The target was an acyl-CoA thioester hydrolase from Bacillota.

Target sequence: MINYILKGVIKMKTQFRVRYKETDRMGIVYHSNYIVWFDVGRTELLRSLGFDYRHLEEIGLMLPVVEVNVKYKSPSYYDDLIEIEASILEVSRVKVKFGYKVYRGQTLLAEGYTVHGFTDNNLKPIALNKFNKEIYELFLKSAVSNLEDKG

Starting minibinder sequence: MRVIVDFPDNVTPAAIDAAYLDVVERYAGQLQPGKPQEVNVRPRLRRRGDRVELEIVMTIRDQ

Computed backbone of the complex, before any changes:
């Protein structure tokens, strides 16, 4: 696990091999699998911040996705070694935006973001700063946009 | 593209995620695998009486 804590920003890098079932008959990875890879990176990022989805669920906090954006730049293939880099880009009281970059070696294969709302376990919207101030402040502290404000 | 999926009101977040990913996989993976593209997906949940509706709007742009 490699964490970069620069001015309070955390980036999480996770590696894995492309599996055969993730590819078409020519060995090219289906576009949808990159979104699953985003989820892998986000899950590991949250774990590096001290909690995972089970912990969030236990305190009654859900993060349903409300937007996904992927820019596919170059294909990946069966057995490629993939590195997913995940970070928190922006946080508000009602949503969080995660950023992602997908690499094979030095080649950027895809990049994008996801936006998640904050809800309780019944999918009712909440304000995170009132629901759990510690997690809210941690997300704020970890977000890239706070570093840009000091530029 | 617009896809609507209906659920009973006791649907779980996991079931919603699975349905959303299935729609994305069917559409994006079938049309243009391996081509440079930008894909934007906006899932939106609405409670409609005792049902939950998941509306998925997806756009694809060639790079």
């Amino acid at each position: 696990m490699i964490n970069y804590i620069l001015k309070g920003v955390i980036k999480m890098k996770t590696q894995f091999r492309v599996r055969y079932k993730e590819t078409d008959r020519m060995g090219i990875v289906y576009h949808s699998n990159y979104i699953v890879w985003f989820d892998v990176g986000r899950t590991e990022l949250l774990r590096s911040l001290g909690f995972d989805y089970r912990h969030l669920e236990e305190i009654g906090l859900m993060l349903p996705v409300v937007e996904v954006n992927v820019k596919y730049k170059s294909p990946s293939y069966y057995d490629d070694l993939i590195e997913i880099e995940a970070s928190i880009l922006e946080v508000s009281r009602v949503k969080v935006k995660f950023g992602y970059k997908v690499y094979r070696g030095q080649t950027l294969l895809a990049e994008g973001y996801t936006v998640h709302g904050f809800t309780d376990n019944n999918l009712k919207p909440i304000a995170l700063n009132k629901f759990n101030k510690e997690i809210y402040e941690l997300f704020l502290k970890s977000a890239v946009s706070n570093l840009e404000d000091k530029g | 593209m617009r896809v609507i999926v209906d659920f009973p009101d006791n649907v779980t977040p996991a079931a919603i995620d699975a349905a959303y990913l299935d729609v994305v996989e069917r559409y994006a993976g079938q049309l243009q695998p391996g081509k440079p593209q930008e894909v934007n997906v906006r899932p939106r949940l609405r409670r409609r009486g005792d049902r939950v509706e998941l509306e998925i709007v997806m756009t694809i742009r060639d790079q």

Binding was never measured; every structure and outcome described here came from computational prediction.

## Design 1: Gln32Glu + Asn40Glu + Arg42Lys

For Gln32Glu + Asn40Glu + Arg42Lys, the prediction was weaker binding than for the starting design, which remained the incumbent. On the binder's second strand, Asn40 had hydrogen-bonded to target Glu67, and Arg42 had formed a salt bridge with it. Glu40 instead brought a negative charge close to that carboxylate, while Lys42 kept contact without the bridge. Loop residue 32 only grazed target His31 in either form. Poorer pairing with Glu67 was the likely cause, although the edits were not separated.

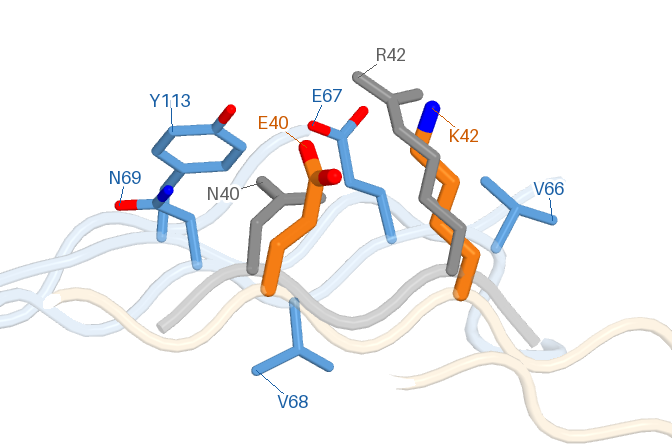
Asn40Glu and Arg42Lys near target Glu67 and Asn69, with old side chains in gray, new ones in orange and target residues in blue. The close-ups each come from a single predicted structure, whose polar contacts are dashed; only those that persist from model to model count as bonds in the text.

## Design 2: Glu38Asp

Predicted binding to the target after Glu38Asp was reduced. Binder Glu38, on the second strand, had hydrogen-bonded to target Asn69 and rested against Lys71. The shorter aspartate kept both contacts and added a salt bridge to Lys71, and the backbone of binder Val39 gained a hydrogen bond to Asn69. These apparent gains left the decline unexplained.

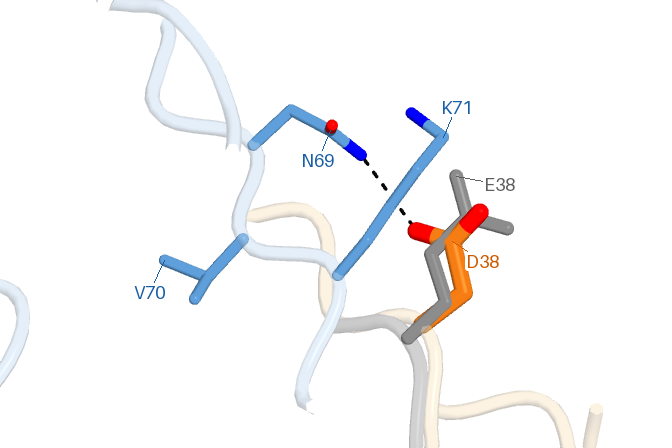
Glu38Asp beside target Asn69, Val70 and Lys71.

## Design 3: Asn40Ile

With the incumbent as the baseline, Asn40Ile lowered predicted affinity. Isoleucine generally suits a strand, but its side chain cannot donate a hydrogen bond. The bond to target Glu67 disappeared, and only glancing contact with Glu67, Val68 and Asn69 replaced it. The binder seemed to have surrendered a useful polar interaction for very little packing.

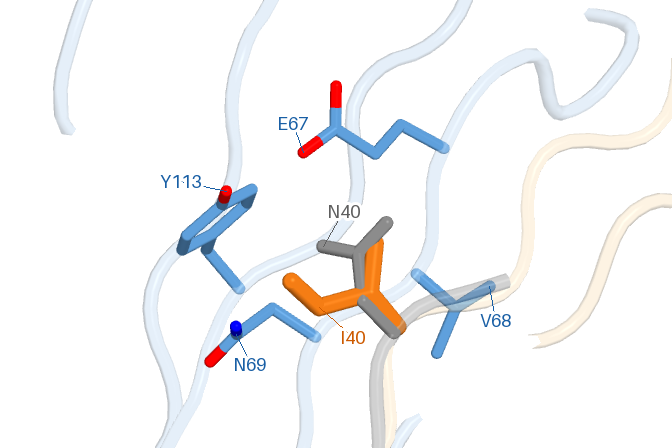
Asn40Ile opposite target Glu67, Val68 and Asn69.

## Design 4: Val39Ser

The prediction for Val39Ser was essentially unchanged binding, and the incumbent stayed. Serine preserved this strand position's backbone hydrogen bond with target Val70 but lost valine's packing against Tyr72. Binder Leu31 came into contact with that tyrosine, which may have compensated for the missing nonpolar surface.

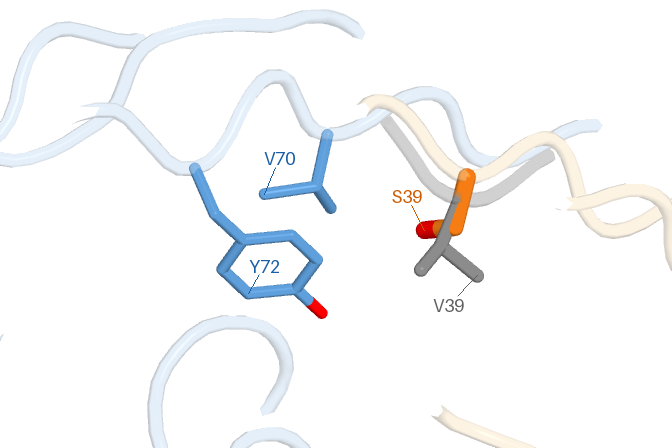
Val39Ser with target Val70 and Tyr72.

## Design 5: Gln63Arg

After Gln63Arg, modelled binding to the target was weaker. The binder's C-terminal glutamine had made no persistent contact, whereas arginine placed a positive charge near target Lys71. Repulsion was a plausible explanation: a residue outside the interface can become a liability once it is long enough to approach a like charge.

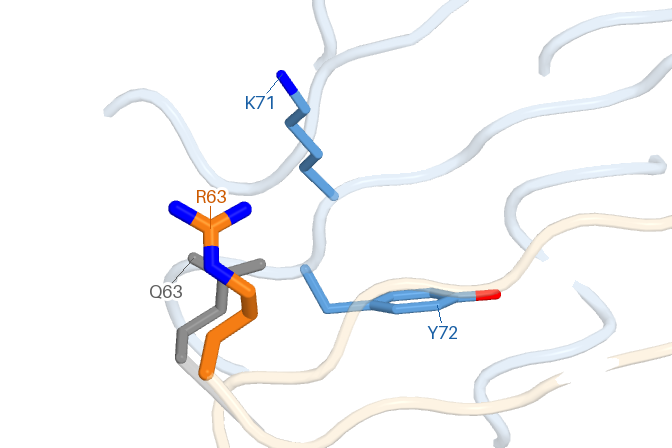
Gln63Arg near target Lys71 and Tyr72.

## Design 6: Asp17Glu

Relative to the incumbent, Asp17Glu raised predicted affinity greatly, and the edit was carried forward. Asp17, in the binder's first helix, had lacked any lasting contact with the target. The longer glutamate approached target Asp39, a pairing of like charges that could hardly explain the gain. Elsewhere, however, binder Pro13 now packed against target Leu123, and binder Val24 and Ala28 against target His31. The benefit may therefore have come from better seating of the whole helix.

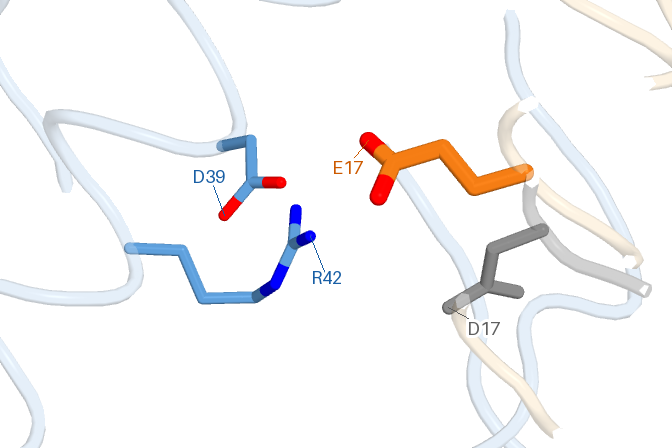
Asp17Glu with target Asp39 and Arg42.

## Design 7: Glu25Lys

Glu25Lys, made on the new incumbent, drew a prediction of reduced binding. The helical glutamate had only brushed target Tyr30 and Ser32, and lysine brushed Ser32 alone. The larger changes were at target His31, which lost its packing with binder Val24 and Ala28 and its backbone hydrogen bond with binder Gly29. The charge reversal apparently unsettled the end of the helix, at a cost that a new contact between binder Pro33 and target Ile28 did not repay.

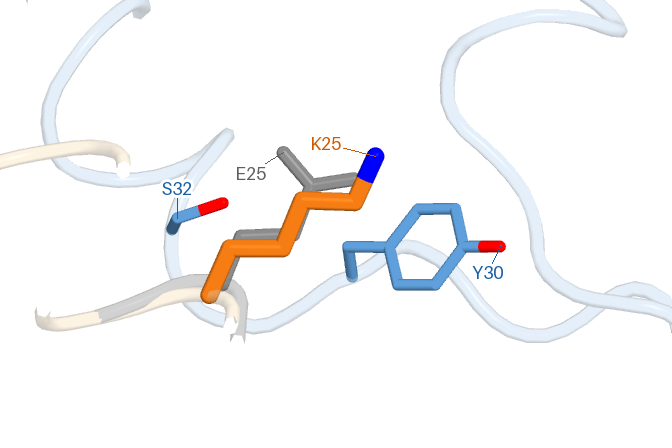
Glu25Lys beside target Tyr30 and Ser32.

## Design 8: Gly29Leu + Val41Leu + Arg42His

Computed binding after Gly29Leu + Val41Leu + Arg42His was sharply reduced. In the binder's loop, Leu29 lost glycine's hydrogen bonding to target His31. On the strand, Leu41 kept the backbone bond to target Val68 and added packing there, while His42 touched target Glu67 without arginine's salt bridge. The helix also lost its packing against target Leu123 and His31, despite some new contacts elsewhere. Any of the edits could have contributed to the decline.

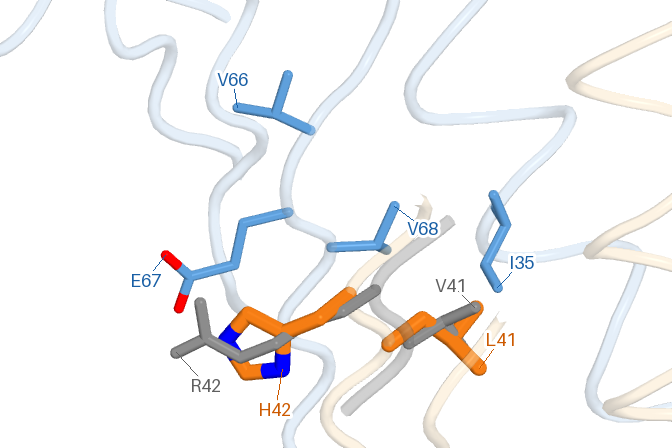
Val41Leu and Arg42His with target Ile35, Glu67 and Val68.

## Design 9: Val11Ile + Gln30Pro + Met58Leu

With the incumbent as the reference, Val11Ile + Gln30Pro + Met58Leu left predicted affinity near baseline and was not retained. Binder loop residue 11 still only skimmed target Leu123, and residue 58, on the third strand, still had no stable contact. Pro30 lost glutamine's hydrogen bond to target Asp24 but continued to lie against Asp24, Ile28 and Tyr30. That bond thus appeared dispensable, at least in this combination.

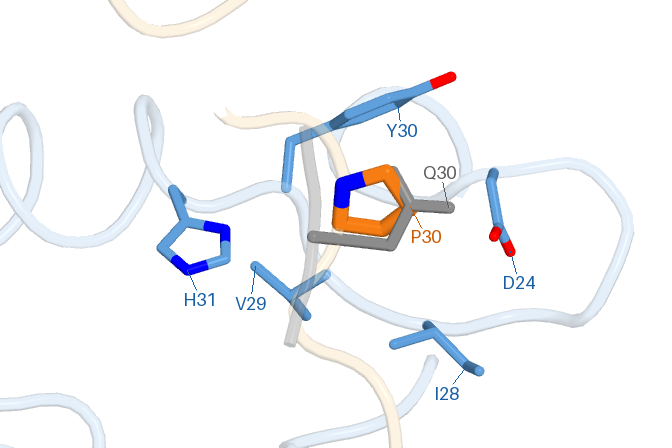
Gln30Pro against target Asp24, Ile28 and Tyr30.

## Design 10: Val41Tyr

For Val41Tyr, the predicted result was much weaker binding. Tyrosine retained the strand's backbone bond with target Val68 and added side-chain contacts with Val68 and Ile35. At the same time, binder Tyr20, Leu21 and Val24 lost their packing against target Val68, Ile35 and His31, respectively. The large ring probably took space that the helix needed, so that its own contacts came at its neighbours' expense.

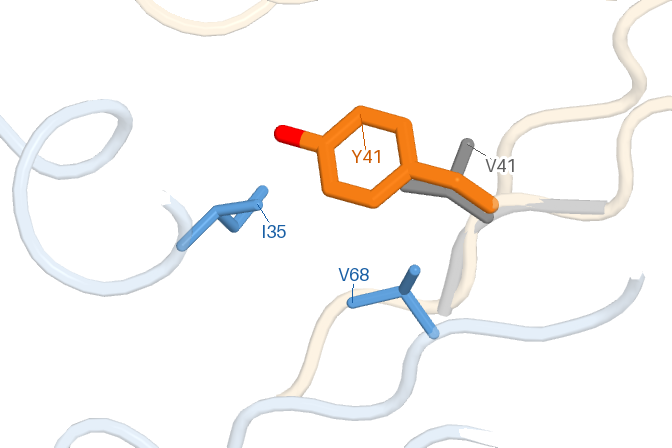
Val41Tyr with target Ile35 and Val68.

## Design 11: Pro43Lys

Binding to the target after Pro43Lys was predicted to fall steeply. Lysine kept this strand position's contacts with target Val65 and Val66 and, having the amide hydrogen that proline lacks, gained a backbone bond with Val66. Yet binder Tyr20 and Leu21 lost their hold on target Val68 and Ile35, and binder Glu17 no longer lay near target Asp39. A long, charged side chain beside nonpolar valines may have displaced the helix.

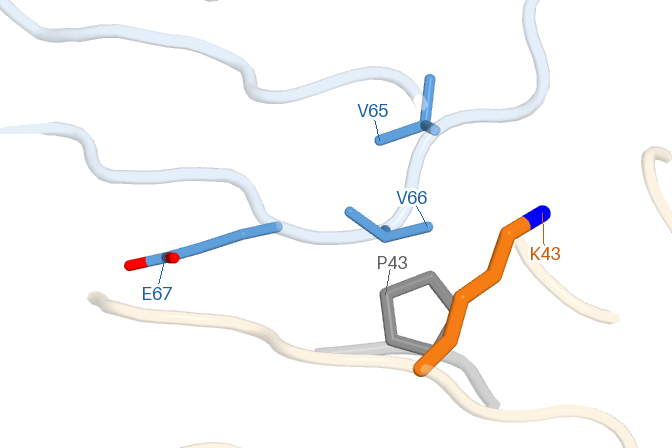
Pro43Lys alongside target Val65, Val66 and Glu67.

## Design 12: Gln30Ser

Against the incumbent, Gln30Ser raised predicted affinity, and it joined Asp17Glu in the new incumbent. Serine preserved the loop's hydrogen bond to target Asp24 and its packing with Ile28 and Tyr30, although it no longer packed against Asp24. Binder Pro33 also gained contact with Ile28, but that had happened in poorer designs too. A compact hydrogen-bonding side chain may simply have fitted this target loop more comfortably.

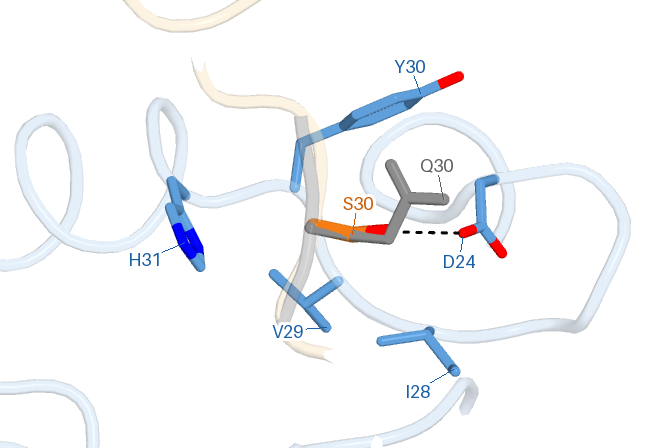
Gln30Ser among target Asp24, Ile28 and Tyr30.

## Design 13: Pro13Ile + Ile16Phe + Glu17Leu

The prediction for Pro13Ile + Ile16Phe + Glu17Leu was a large loss of binding. At the start of the binder's helix, Ile13 kept proline's contacts with target Met62 and Leu123 but lost Pro64. Residue 16 exchanged a faint contact with target Leu123 for one with Val65. Leu17 removed the like charge near target Asp39, yet scarcely reached Val65, and binder Val24 parted from target His31. The added hydrophobic bulk evidently found little to pack against, though no single edit could be blamed.

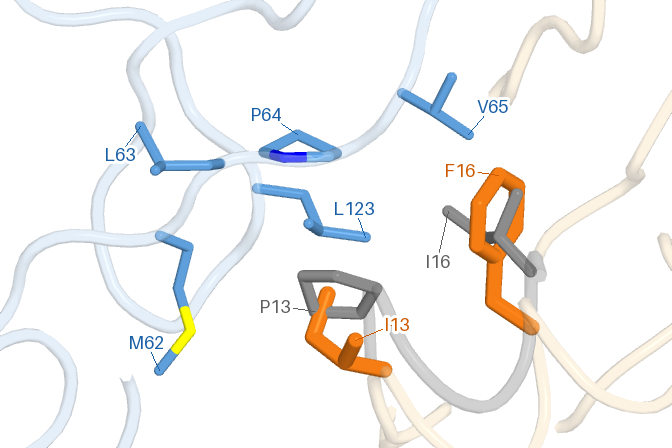
Pro13Ile and Ile16Phe near target Met62, Pro64, Val65 and Leu123.

## Design 14: Tyr20Leu + Pro36Arg + Pro43Leu

Modelled binding after Tyr20Leu + Pro36Arg + Pro43Leu improved, and all three edits entered the incumbent. In the helix, Leu20 kept tyrosine's contact with target Val68 but gave up Val65. In the loop, Arg36 lay against target Lys73, which proline had hardly reached, despite their like charges. Leu43 retained packing with target Val65 and Val66 and added a backbone bond to Val66. Binder Glu17 now also pressed against target Asp39 and formed a salt bridge with target Arg42.

Lys43 had made the same backbone bond and fared badly, so that bond alone was insufficient. Leucine may have suited the neighbouring valines better, or the smaller residue 20 may have let the helix settle; the design could not distinguish these possibilities.

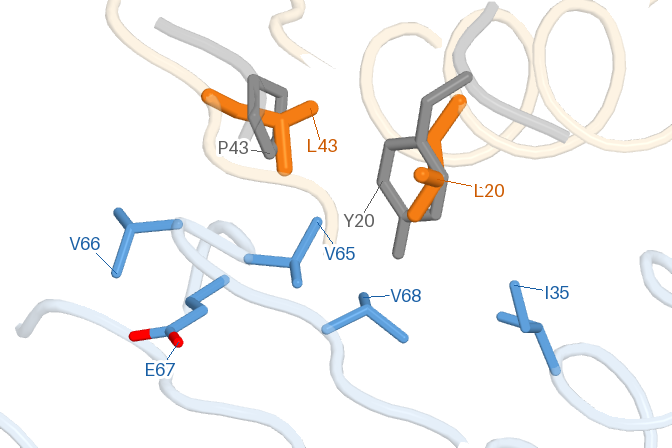
Pro43Leu and Tyr20Leu with target Ile35, Val65, Val66 and Val68.

## Design 15: Ile16Val

Compared with the new incumbent, Ile16Val lowered computed affinity. The helical isoleucine had made only light contact with target Pro64, Val65 and Leu123, and valine grazed just Val65. Neighbouring binder Glu17 lost both its packing with target Asp39 and its salt bridge with target Arg42. Ile16 thus seemed to help position the helix despite contributing little direct contact.

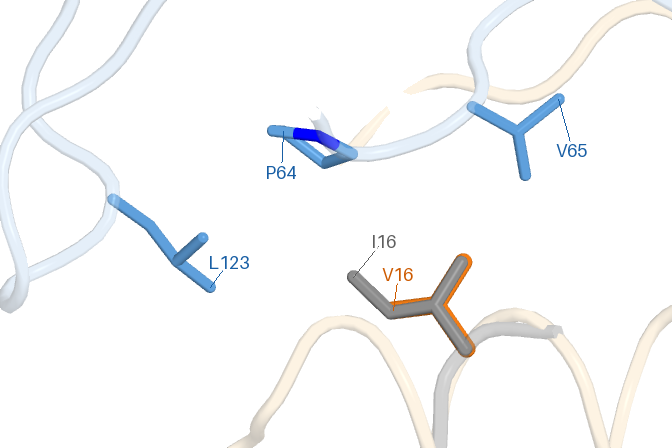
Ile16Val near target Pro64, Val65 and Leu123.

## Design 16: Gly29Pro

Gly29Pro was predicted to reduce binding. The loop's backbone hydrogen bond with target His31 gave way to a marginal contact with Tyr30. Binder Glu17 and Leu20 also lost packing with target Asp39 and Val68, although binder Arg36 gained a hydrogen bond to the backbone of target Lys73. Since the His31 bond had also vanished in the design containing Leu29, the loop probably depended on a backbone shape that glycine adopts most readily.

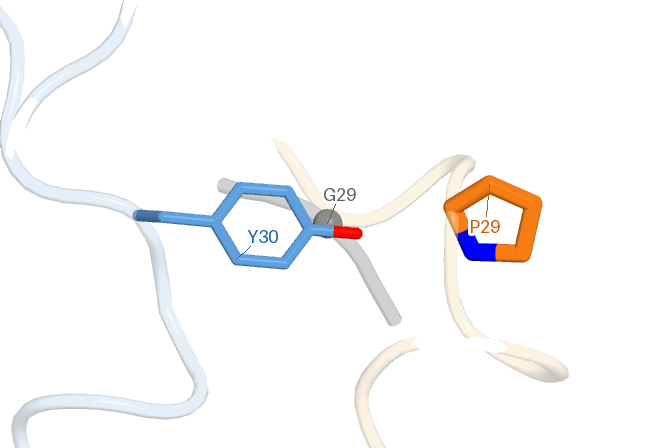
Gly29Pro beside target Tyr30.

## Design 17: Asn40Glu

Expected binding to the target after Asn40Glu was greatly reduced. Binder Asn40 had hydrogen-bonded to target Glu67, but the variant could not be placed reliably on the target, so its contacts were unknown. Repulsion between the carboxylates was a reasonable inference, consistent with their proximity in Design 1.

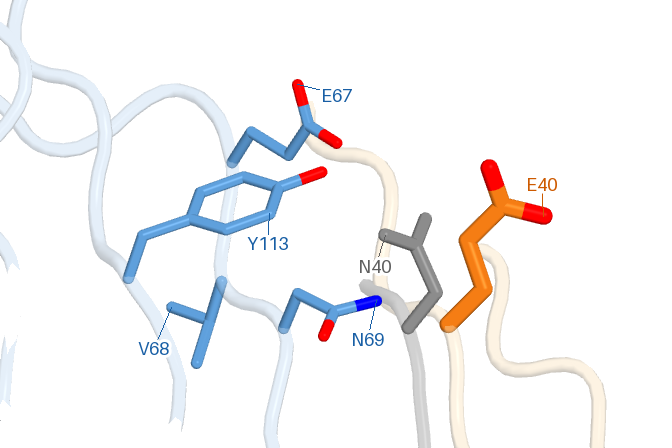
Asn40Glu, laid onto the earlier design's pose, with target Glu67, Val68 and Asn69.

## What the predictions favored

Design 14 was the best overall, carrying Asp17Glu + Tyr20Leu + Gln30Ser + Pro36Arg + Pro43Leu. Its predicted binding was far better than that of the starting design, and its interface was modelled with confidence.

Final sequence: MRVIVDFPDNVTPAAIEAALLDVVERYAGSLQPGKRQEVNVRLRLRRRGDRVELEIVMTIRDQ

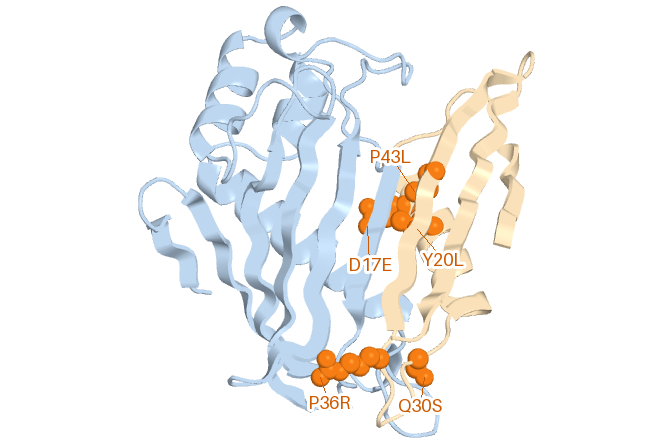
The whole final complex, with the target in pale blue, the binder in pale orange and side chains that differ from the start as orange spheres.

The predictions favored a binder strand paired with the target's, with binder residues 37, 39, 41 and 43 bonded to the backbone of target Tyr72, Val70, Val68 and Val66. Target Glu67 was best served by a neutral hydrogen-bond donor at binder position 40, accompanied by arginine at 42. Elsewhere on that strand, glutamate was preferred to aspartate at 38 and compact valine to tyrosine at 41, while 39 tolerated serine. Nonpolar leucine suited 43, at least together with Leu20 and Arg36.

On the binder's helix, the favored face was largely nonpolar: Pro13 met target Met62, Pro64 and Leu123, while binder Leu20, Leu21, Val24 and Ala28 covered target Val68, Ile35 and His31. Isoleucine was preferred at 16 and glutamate at 17, where it could reach target Arg42. The following loop did best with glycine at 29, bonded to target His31, and a small polar serine at 30, bonded to target Asp24.

The predictions disfavored an acid facing target Glu67, a terminal arginine near target Lys71, lysine at binder position 25 or 43, an aromatic ring at 41 and replacement of Gly29. New contacts at an edited residue were of little predicted value when the helix lost its packing in exchange.